Substitutions in a nanobody against a protein arginine phosphatase

The target is the low molecular weight protein arginine phosphatase of a Clostridiaceae bacterium.

Target sequence: MTTNKKILFVCTGNTCRSPMAEALFNTMNTNDQWQAESAGLAAFDGEGPSDTAVAVMRDVYSADISGHRSRRFDCRMMDQVDWILTMSPAQRDQLRWLCPDSEDRIMTLGDLAEEPETVIVDPYGRDYETYRSTAGELAALIEKIIAKMT

Starting nanobody, numbered sequentially along its chain: QVQLQQSGGGLVQAGGSLRLSCAASGRDIENYRGGWFRQAPGKEREFVGGIRLDDGKITYADSVRGRFTISRDDAKATVYLQMNSLKPEDTAVYYCATGDPELLLSGGLFEMIWGQGTQVTVSS

Computed backbone of the complex, before any changes:
């Protein structure tokens, strides 16, 4: 039996890091059994992505995230996904604290990419080069994650 | 309407210990979960550790695991954070927190009720 498998990328606002990660995964991944979505721990529903994130993804990765709308994370989302990937160990541990029966499925991107000390720093309010560097870190981790999912 | 009152904190030398307390009062306090967060100047507030409502499992952030211990006194509706082997990097304002038990159990919004905060300063 084939089921769609889903990753949920989680950051704070769901307007910078996690929408970029979602788009990078969906662009780079060739295994059509896997898809990515995103949410934010403190997101307001319905916000568009940061203009700078839109620009970086368009310019560097030829990906259009301008249609993305933020959504607040809710533990019930875990019923719809196979893995939750957070940007930091603190976010991972907070989610493990809040969401029951979920510890095995909540990891950082680094945990899954076998680079466990990696933290994806929030680029919010920073310049284009900071967002580009952040997107590059995400892309490198996501490439390793995709390689493990064959 | 749960209210959280913190006590403890202060200045300590690296390698030292402190104990923080967070007492819940008001309605529905029997379901108080008790989580701890900290915020250093210029940084995001980050999770330190907490007690899960559903099974009572205690979760710690990696940065404090093995050094910090959380415990609960149910009769007093109080959660404690014992901090040992303190490092200068542990310097922060520490907050206890809980969510509305109904929303947390249903997986709802992260609307947290916060204690007033207490300063912990670890000098080298």
């Amino acid at each position: 039996m084939t089921t769609n498998k889903k990753i949920l990328f989680v950051c704070t606002g769901n307007t910078c890091r996690s929408p970029m990660a979602e788009a990078l995964f969906n662009t780079m991944n060739t295994n059509d059994q896997w898809q990515a979505e995103s949410a934010g721990l403190a997101a307001f529903d319905g916000e568009g992505p940061s203009d700078t994130a839109v620009a970086v993804m368009r310019d560097v990765y030829s990906a259009d995230i301008s249609g993305h709308r933020s959504r607040r994370f809710d533990c019930r989302m875990m019923d719809q996904v196979d893995w939750i990937l957070t940007m930091s160990p603190a976010q991972r541990d907070q989610l493990r604290w809040l969401c029951p029966d979920s510890e095995d499925r909540i990891m950082t991107l680094g945990d899954l990419a076998e680079e466990p000390e990696t933290v994806i720093v929030d680029p919010y309010g920073r310049d284009y080069e900071t967002y580009r560097s952040t997107a590059g870190e995400l892309a490198a981790l996501i490439e390793k994650i995709i390689a493990k999912m064959t | 309407q749960v209210q959280l009152q913190q006590s403890g904190g202060g200045l300590v030398q690296a390698g030292g210990s402190l104990r923080l307390s967070c007492a819940a009062s008001g309605r529905d306090i029997e379901n108080y979960r008790g989580g701890w967060f900290r915020q250093a100047p210029g940084k995001e507030r980050e999770f330190v550790g907490g007690i899960r409502l559903d099974d009572g499992k205690i979760t710690y952030a990696d940065s404090v695991r093995g050094r910090f211990t959380i415990s609960r006194d149910d009769a007093k509706a109080t959660v404690y954070l014992q901090m040992n082997s303190l490092k200068p990097e542990d310097t922060a304002v520490y907050y206890c927190a809980t969510g509305d038990p109904e929303l947390l159990l249903s997986g709802g919004l992260f609307e947290m009720i916060w204690g007033q905060g207490t300063q912990v300063t670890v000098s080298s």

Every structure and outcome here comes from a structural model, so each is a plausible prediction that no experiment has checked.

1. What does G99I do in the binder's CDR3, where the glycine has no steady contact with the target? The mutant is superior by the score and becomes the parent, the design on which further substitutions are made. The isoleucine rests against target L98. Covering that hydrophobic side chain may help, though a branched residue in place of a flexible glycine could also steady the base of the loop.

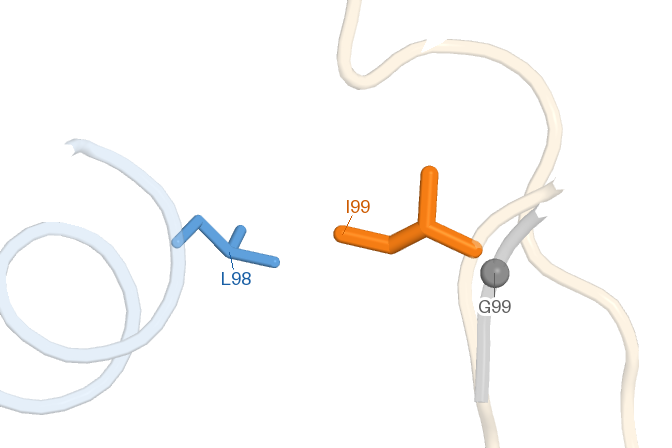
G99I beside target L98, with the old side chain in gray, the new one in orange and the target in blue. These views use one predicted model apiece and draw its polar contacts as dashes; the text goes by what most predictions agree on, which may be fewer bonds.

2. In CDR1, binder R33 lies against target W97 and hydrogen bonds to the backbone of target L98, while binder G34 and G35 just graze the tryptophan. How does R33E+G34M+G35I fare? Predicted binding is far weaker, and the parent stays. The model cannot place this mutant on the target with confidence, so there are no new contacts to read. The reversed charge or the added bulk could be responsible, but the substitutions cannot be judged separately.

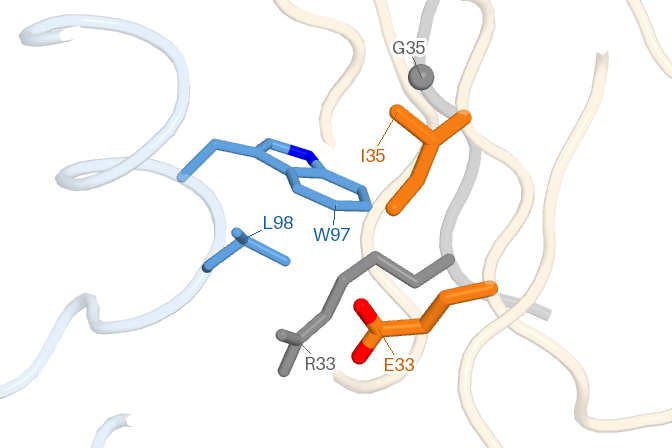
R33E and G35I near target W97 and L98.

3. What about G35A+G50M+G108Y, which replaces two binder glycines that skim target W97 and a third, G108, that skims target D74? By the model, this mutant is much less likely to bind, and it is set aside. Again no reliable bound arrangement emerges. Glycine allows close approaches and unusual backbone angles, and at least one of these sites may depend on that.

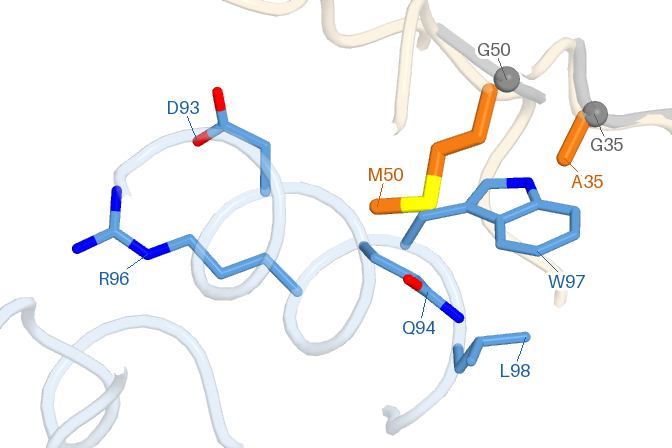
G50M and G35A laid onto the parent's pose, with target D93, Q94, R96, W97 and L98.

4. Binder R52, in CDR2, hydrogen bonds to the backbone of target R96 and leans on target W97. What follows from R52H? The substitution is computed to be favorable and is carried forward. The histidine bonds to the backbone of W97 instead. Binder T59 now meets that tryptophan, and binder D62 gains a backbone hydrogen bond with target D93, while binder I51 loses its backbone bond to W97 and binder I99 eases off target L98. The shorter side chain seems to let the binder settle differently against this helix.

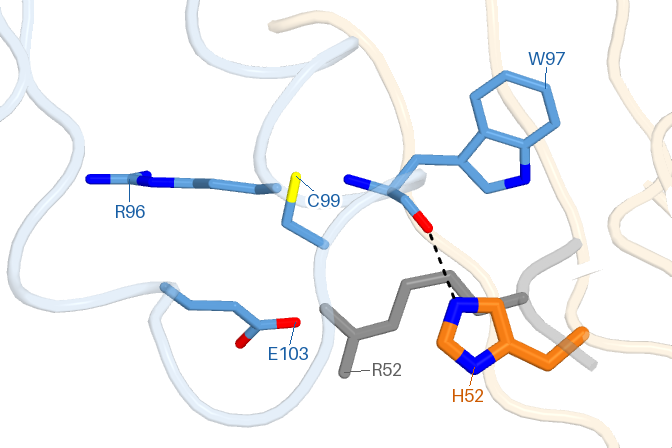
R52H with target R96, W97, C99 and E103.

5. How does the interface respond to F110L, given that binder F110 touches target R72 and L98 and makes a backbone hydrogen bond to R72? The mutant is far inferior by the score, so the parent is kept. The leucine sits against target A42 and F44 instead. Hydrogen bonds from binder G34 to target W97 and from binder E44 to target T12 disappear, although binder I51 and H52 gain contacts with W97 and binder I99 with L98. In this parent, removing the ring apparently lets that part of CDR3 slip to a less useful place.

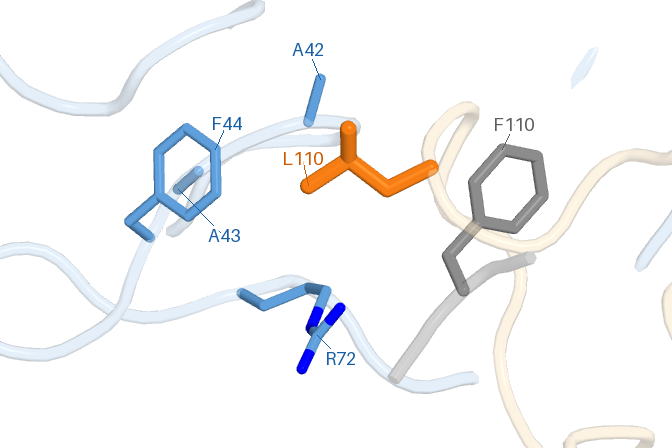
F110L with the parent laid onto the new pose, showing target A42, A43, F44 and R72.

6. In the parent, binder G34 makes a backbone hydrogen bond to target W97. What is the effect of G34I? Predicted binding is stronger, and this mutant becomes the parent. The isoleucine loses that bond and only brushes W97, but in CDR3, binder S106 gains a backbone hydrogen bond to target R76. The local contacts do not explain the gain, which may come indirectly from better support of the binder's loops.

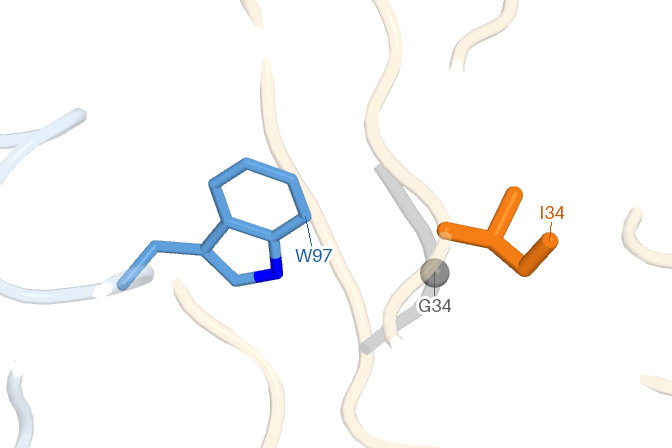
G34I next to target W97.

7. What happens with G107T+F110L+M112F in CDR3? Beforehand, binder G107 has no steady partner, F110 now only grazes target R72, and M112 lies against target W97. The model finds the mutant more likely to bind, and all three substitutions are kept. T107 lightly touches target D74 and R76, L110 makes a backbone hydrogen bond to R72 and nestles against target F73 and L98, and F112 spans W97 and L98. Binder G108 gains a backbone-to-backbone bond with target C75, which binder L104 leaves. Binder R33 gains contact with L98, and binder H52 trades target P100 for W97. Fuller hydrophobic coverage is a plausible reason, but no single substitution can take the credit. F110L alone is strongly unfavorable in an earlier parent, so its effect appears to depend on its neighbors.

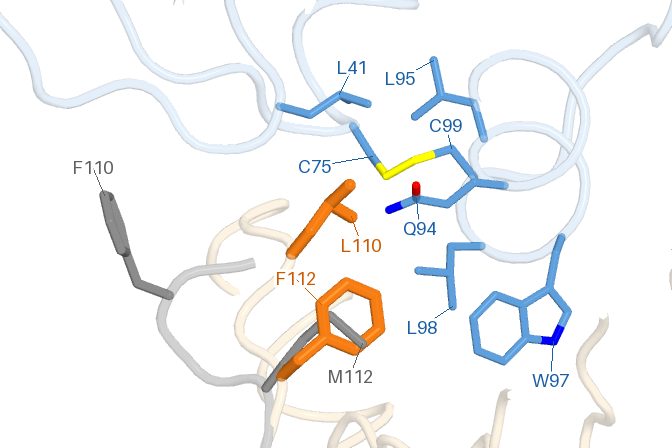
F110L and M112F with the previous parent laid onto the new pose, among target residues including C75, Q94, W97 and L98.

8. By now binder I99 makes only glancing contact with target L98. Which way does I99M move the prediction? It is computed to be unfavorable, and isoleucine stays. The methionine does reach L98, but binder R33 loses its contact there, binder S106 its bond to target R76, and binder L109 its contact with target D74. Touching L98 is evidently not enough, and isoleucine's branched shape may hold the surrounding loops better.

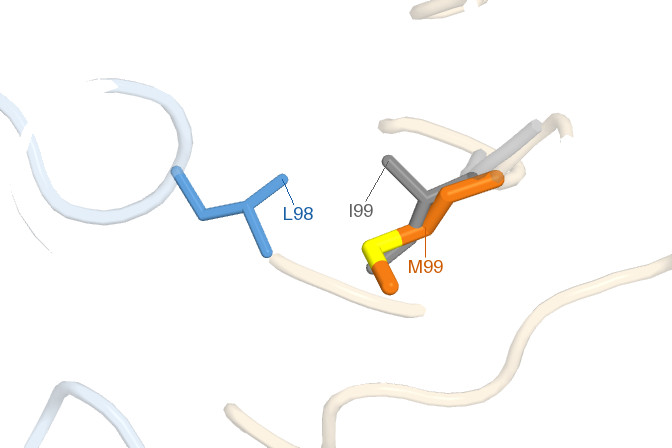
I99M beside target L98.

9. Binder E111 forms a salt bridge with target R72. Does shortening it through E111D matter? Predicted binding is essentially unchanged, and the parent keeps its glutamate. Aspartate makes the same salt bridge, probably because the long, flexible arginine can adjust to either acid.

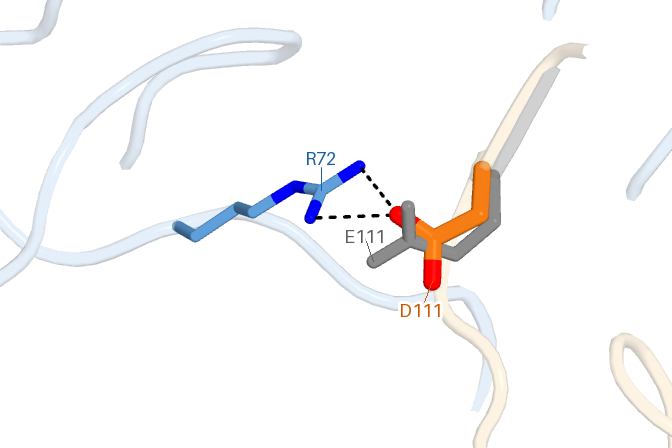
E111D with target R72.

10. And R33K, where the binder's arginine lies along target W97 and L98 and hydrogen bonds to the L98 backbone? The mutant is about level with the parent by the score and is not adopted. Lysine keeps the contacts with both residues but lacks the hydrogen bond. This suggests that the long hydrocarbon stem, perhaps with its positive charge, matters more than that bond.

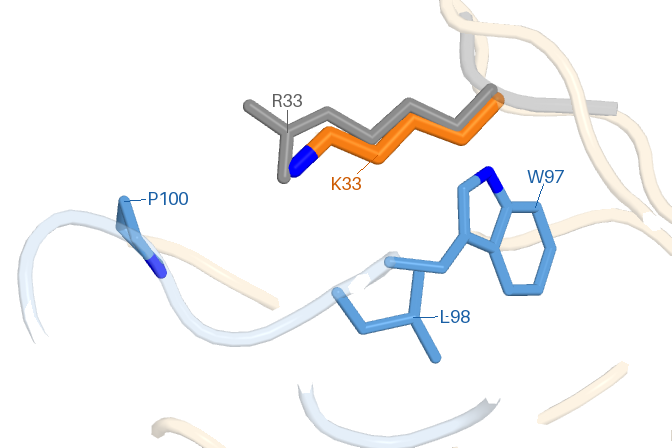
R33K with target W97, L98 and P100.

11. Binder I51 scarcely reaches target W97. What comes of giving it a charge with I51K? The mutant is far less likely to bind, by the model, and is dropped. K51 makes a backbone hydrogen bond to W97 and binder T59 meets target D93, but binder H52 loses its bond to the W97 backbone and binder L109 leaves target D74. These exchanges hardly explain so large a drop. This position usually points into a nanobody's own core, where a charge would be costly.

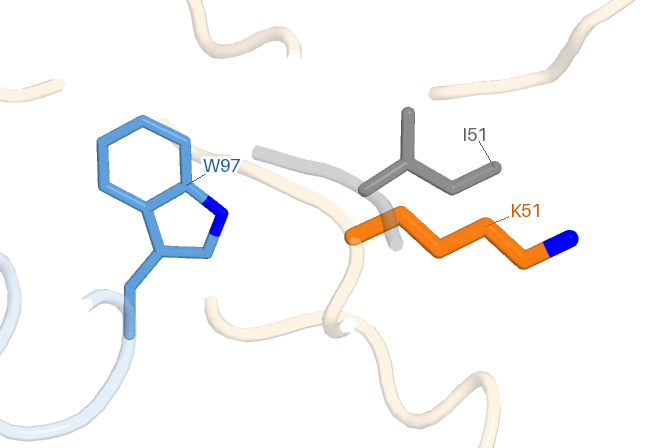
I51K near target W97.

12. What does G50L do on its own, at a binder glycine in faint contact with target W97? It is computed to be strongly unfavorable, so glycine remains. The model finds no dependable way to seat the mutant, as with the earlier one containing G50M. A likely reading is that the absence of a side chain here leaves room for the tryptophan.

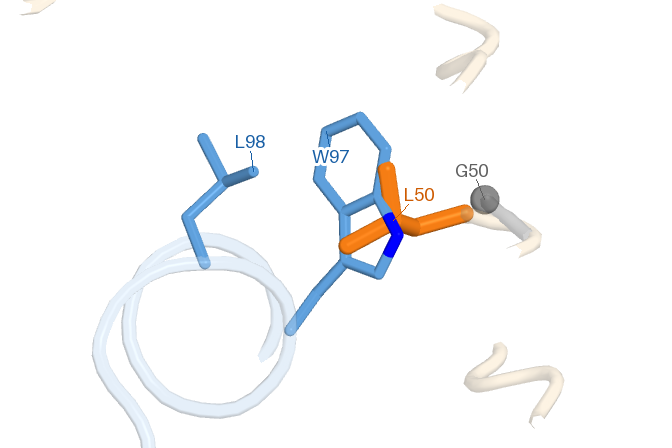
G50L laid onto the parent's pose, with target W97 and L98.

13. How about R33A+P101L+L109I? In the parent, binder R33 touches target W97 and L98 and bonds to the latter's backbone, binder P101 has no steady contact, and binder L109 rests on target D74. Predicted binding is much weaker, and none of the three is kept. A33 retains only W97, while neither L101 nor I109 holds on to the target. Binder H52 no longer leans on W97, and the backbone bonds from binder S106 and G108 to target R76 and C75 are gone. CDR3 seems to loosen, though the blame cannot be assigned to one substitution.

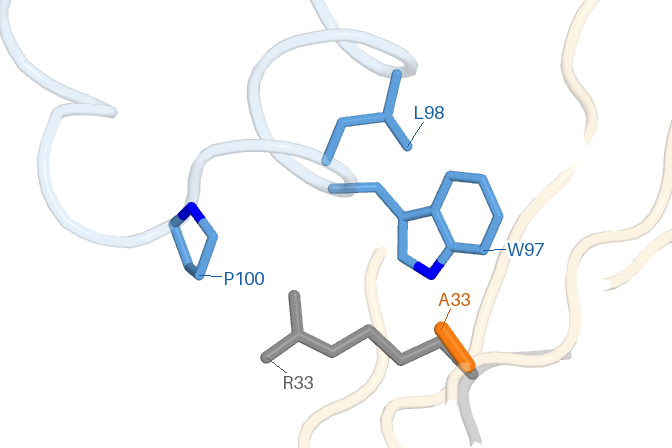
R33A with target W97, L98 and P100.

14. Binder G108 is hydrogen bonded to target C75, backbone to backbone. What does G108D bring? The mutant is inferior by the score, and the parent stands. The aspartate finds no steady partner. Binder R33, H52 and L109 lose their snug contacts with target L98, W97 and D74, respectively, although H52 picks up target P100. The loop may need glycine's flexibility here, or the new acid may be repelled by nearby D74.

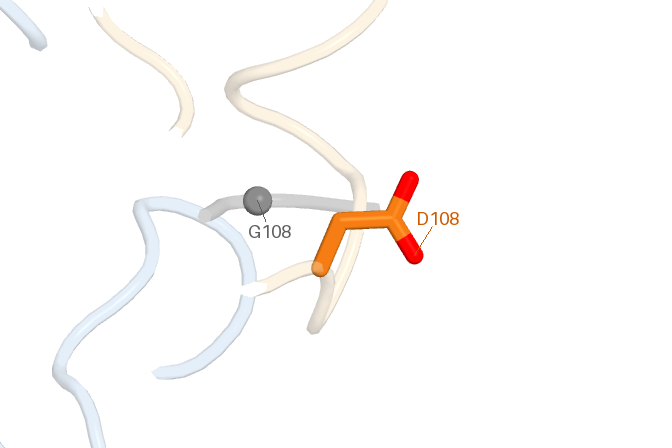
G108D with the parent laid onto the new pose and no target residue near enough to draw.

15. What is the result of G35P, at another binder glycine on the fringe of target W97? The model rates binding as far less likely, and the glycine is retained. Proline itself presses against W97, but binder F37 and F112 both lose their contact with it. It probably displaces the tryptophan from these aromatic partners, and it may also distort the binder's strand, since proline has no backbone NH to donate.

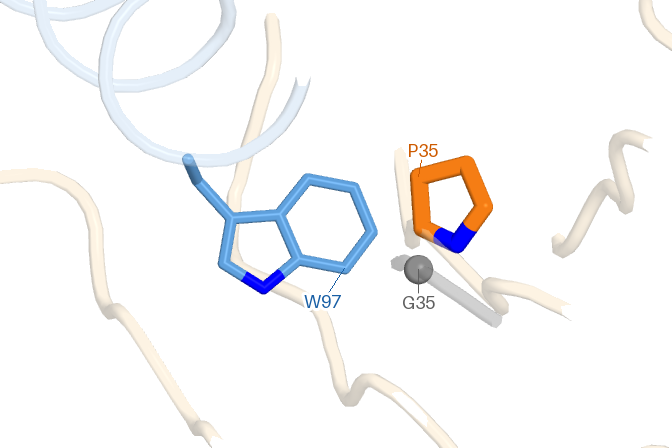
G35P next to target W97.

16. What if E111Y replaces the binder's salt bridge partner for target R72 with an aromatic ring? The substitution is computed to be roughly neutral, and the parent is unchanged. Tyrosine lies against R72, while binder R33 eases away from target L98 and binder H52 from target W97. Aromatic rings pair well with arginine, which may offset what is lost.

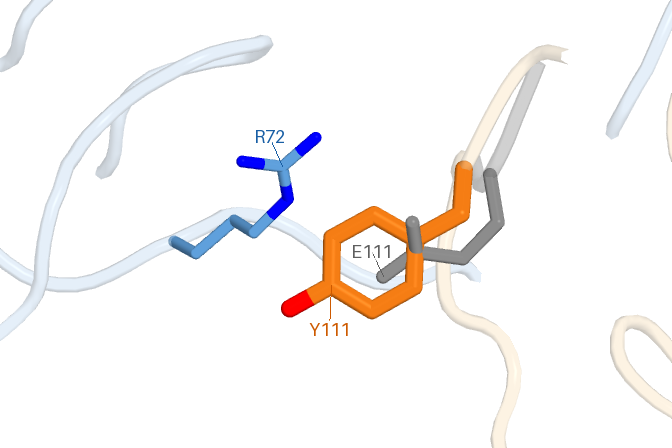
E111Y with target R72.

The best design overall is the mutant from step 7, which carries G34I+R52H+G99I+G107T+F110L+M112F. Its predicted binding is far stronger than that of the starting nanobody, and the model is confident of its interface.

Final sequence: QVQLQQSGGGLVQAGGSLRLSCAASGRDIENYRIGWFRQAPGKEREFVGGIHLDDGKITYADSVRGRFTISRDDAKATVYLQMNSLKPEDTAVYYCATIDPELLLSTGLLEFIWGQGTQVTVSS

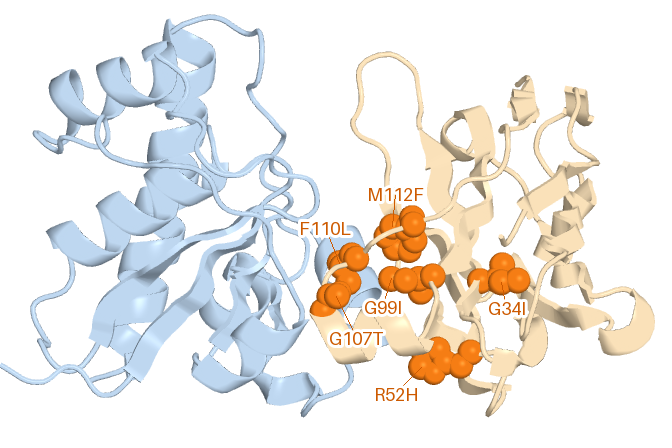
The whole final complex, with the target in pale blue, the binder in pale orange and the side chains that differ from the start as orange spheres.

What, then, does this target want from a binder? The predictions favor a close, largely hydrophobic fit around target W97 and L98. Binder F37, F47, H52 and T59 meet the tryptophan, L104 and L110 meet the leucine, and F112 and a long side chain at 33, arginine or lysine, span both. Isoleucines at binder 34 and 99 are favored despite little direct contact, perhaps as internal supports. L110 is favored only as tested, together with T107 and F112 in a parent carrying I34.

Polar contacts border this patch. The binder's CDR3 backbone bonds to target R72, C75 and R76, while binder E44 and D62, neither of them varied, form salt bridges with target R17 and R92. Binder position 111, facing R72, accepts glutamate, aspartate or tyrosine about equally. The predictions argue against bulk at binder 50, proline at 35, lysine at 51, methionine at 99 and aspartate at 108. They favor keeping glycine at 35, 50 and 108, and weighing any new contact against those it displaces.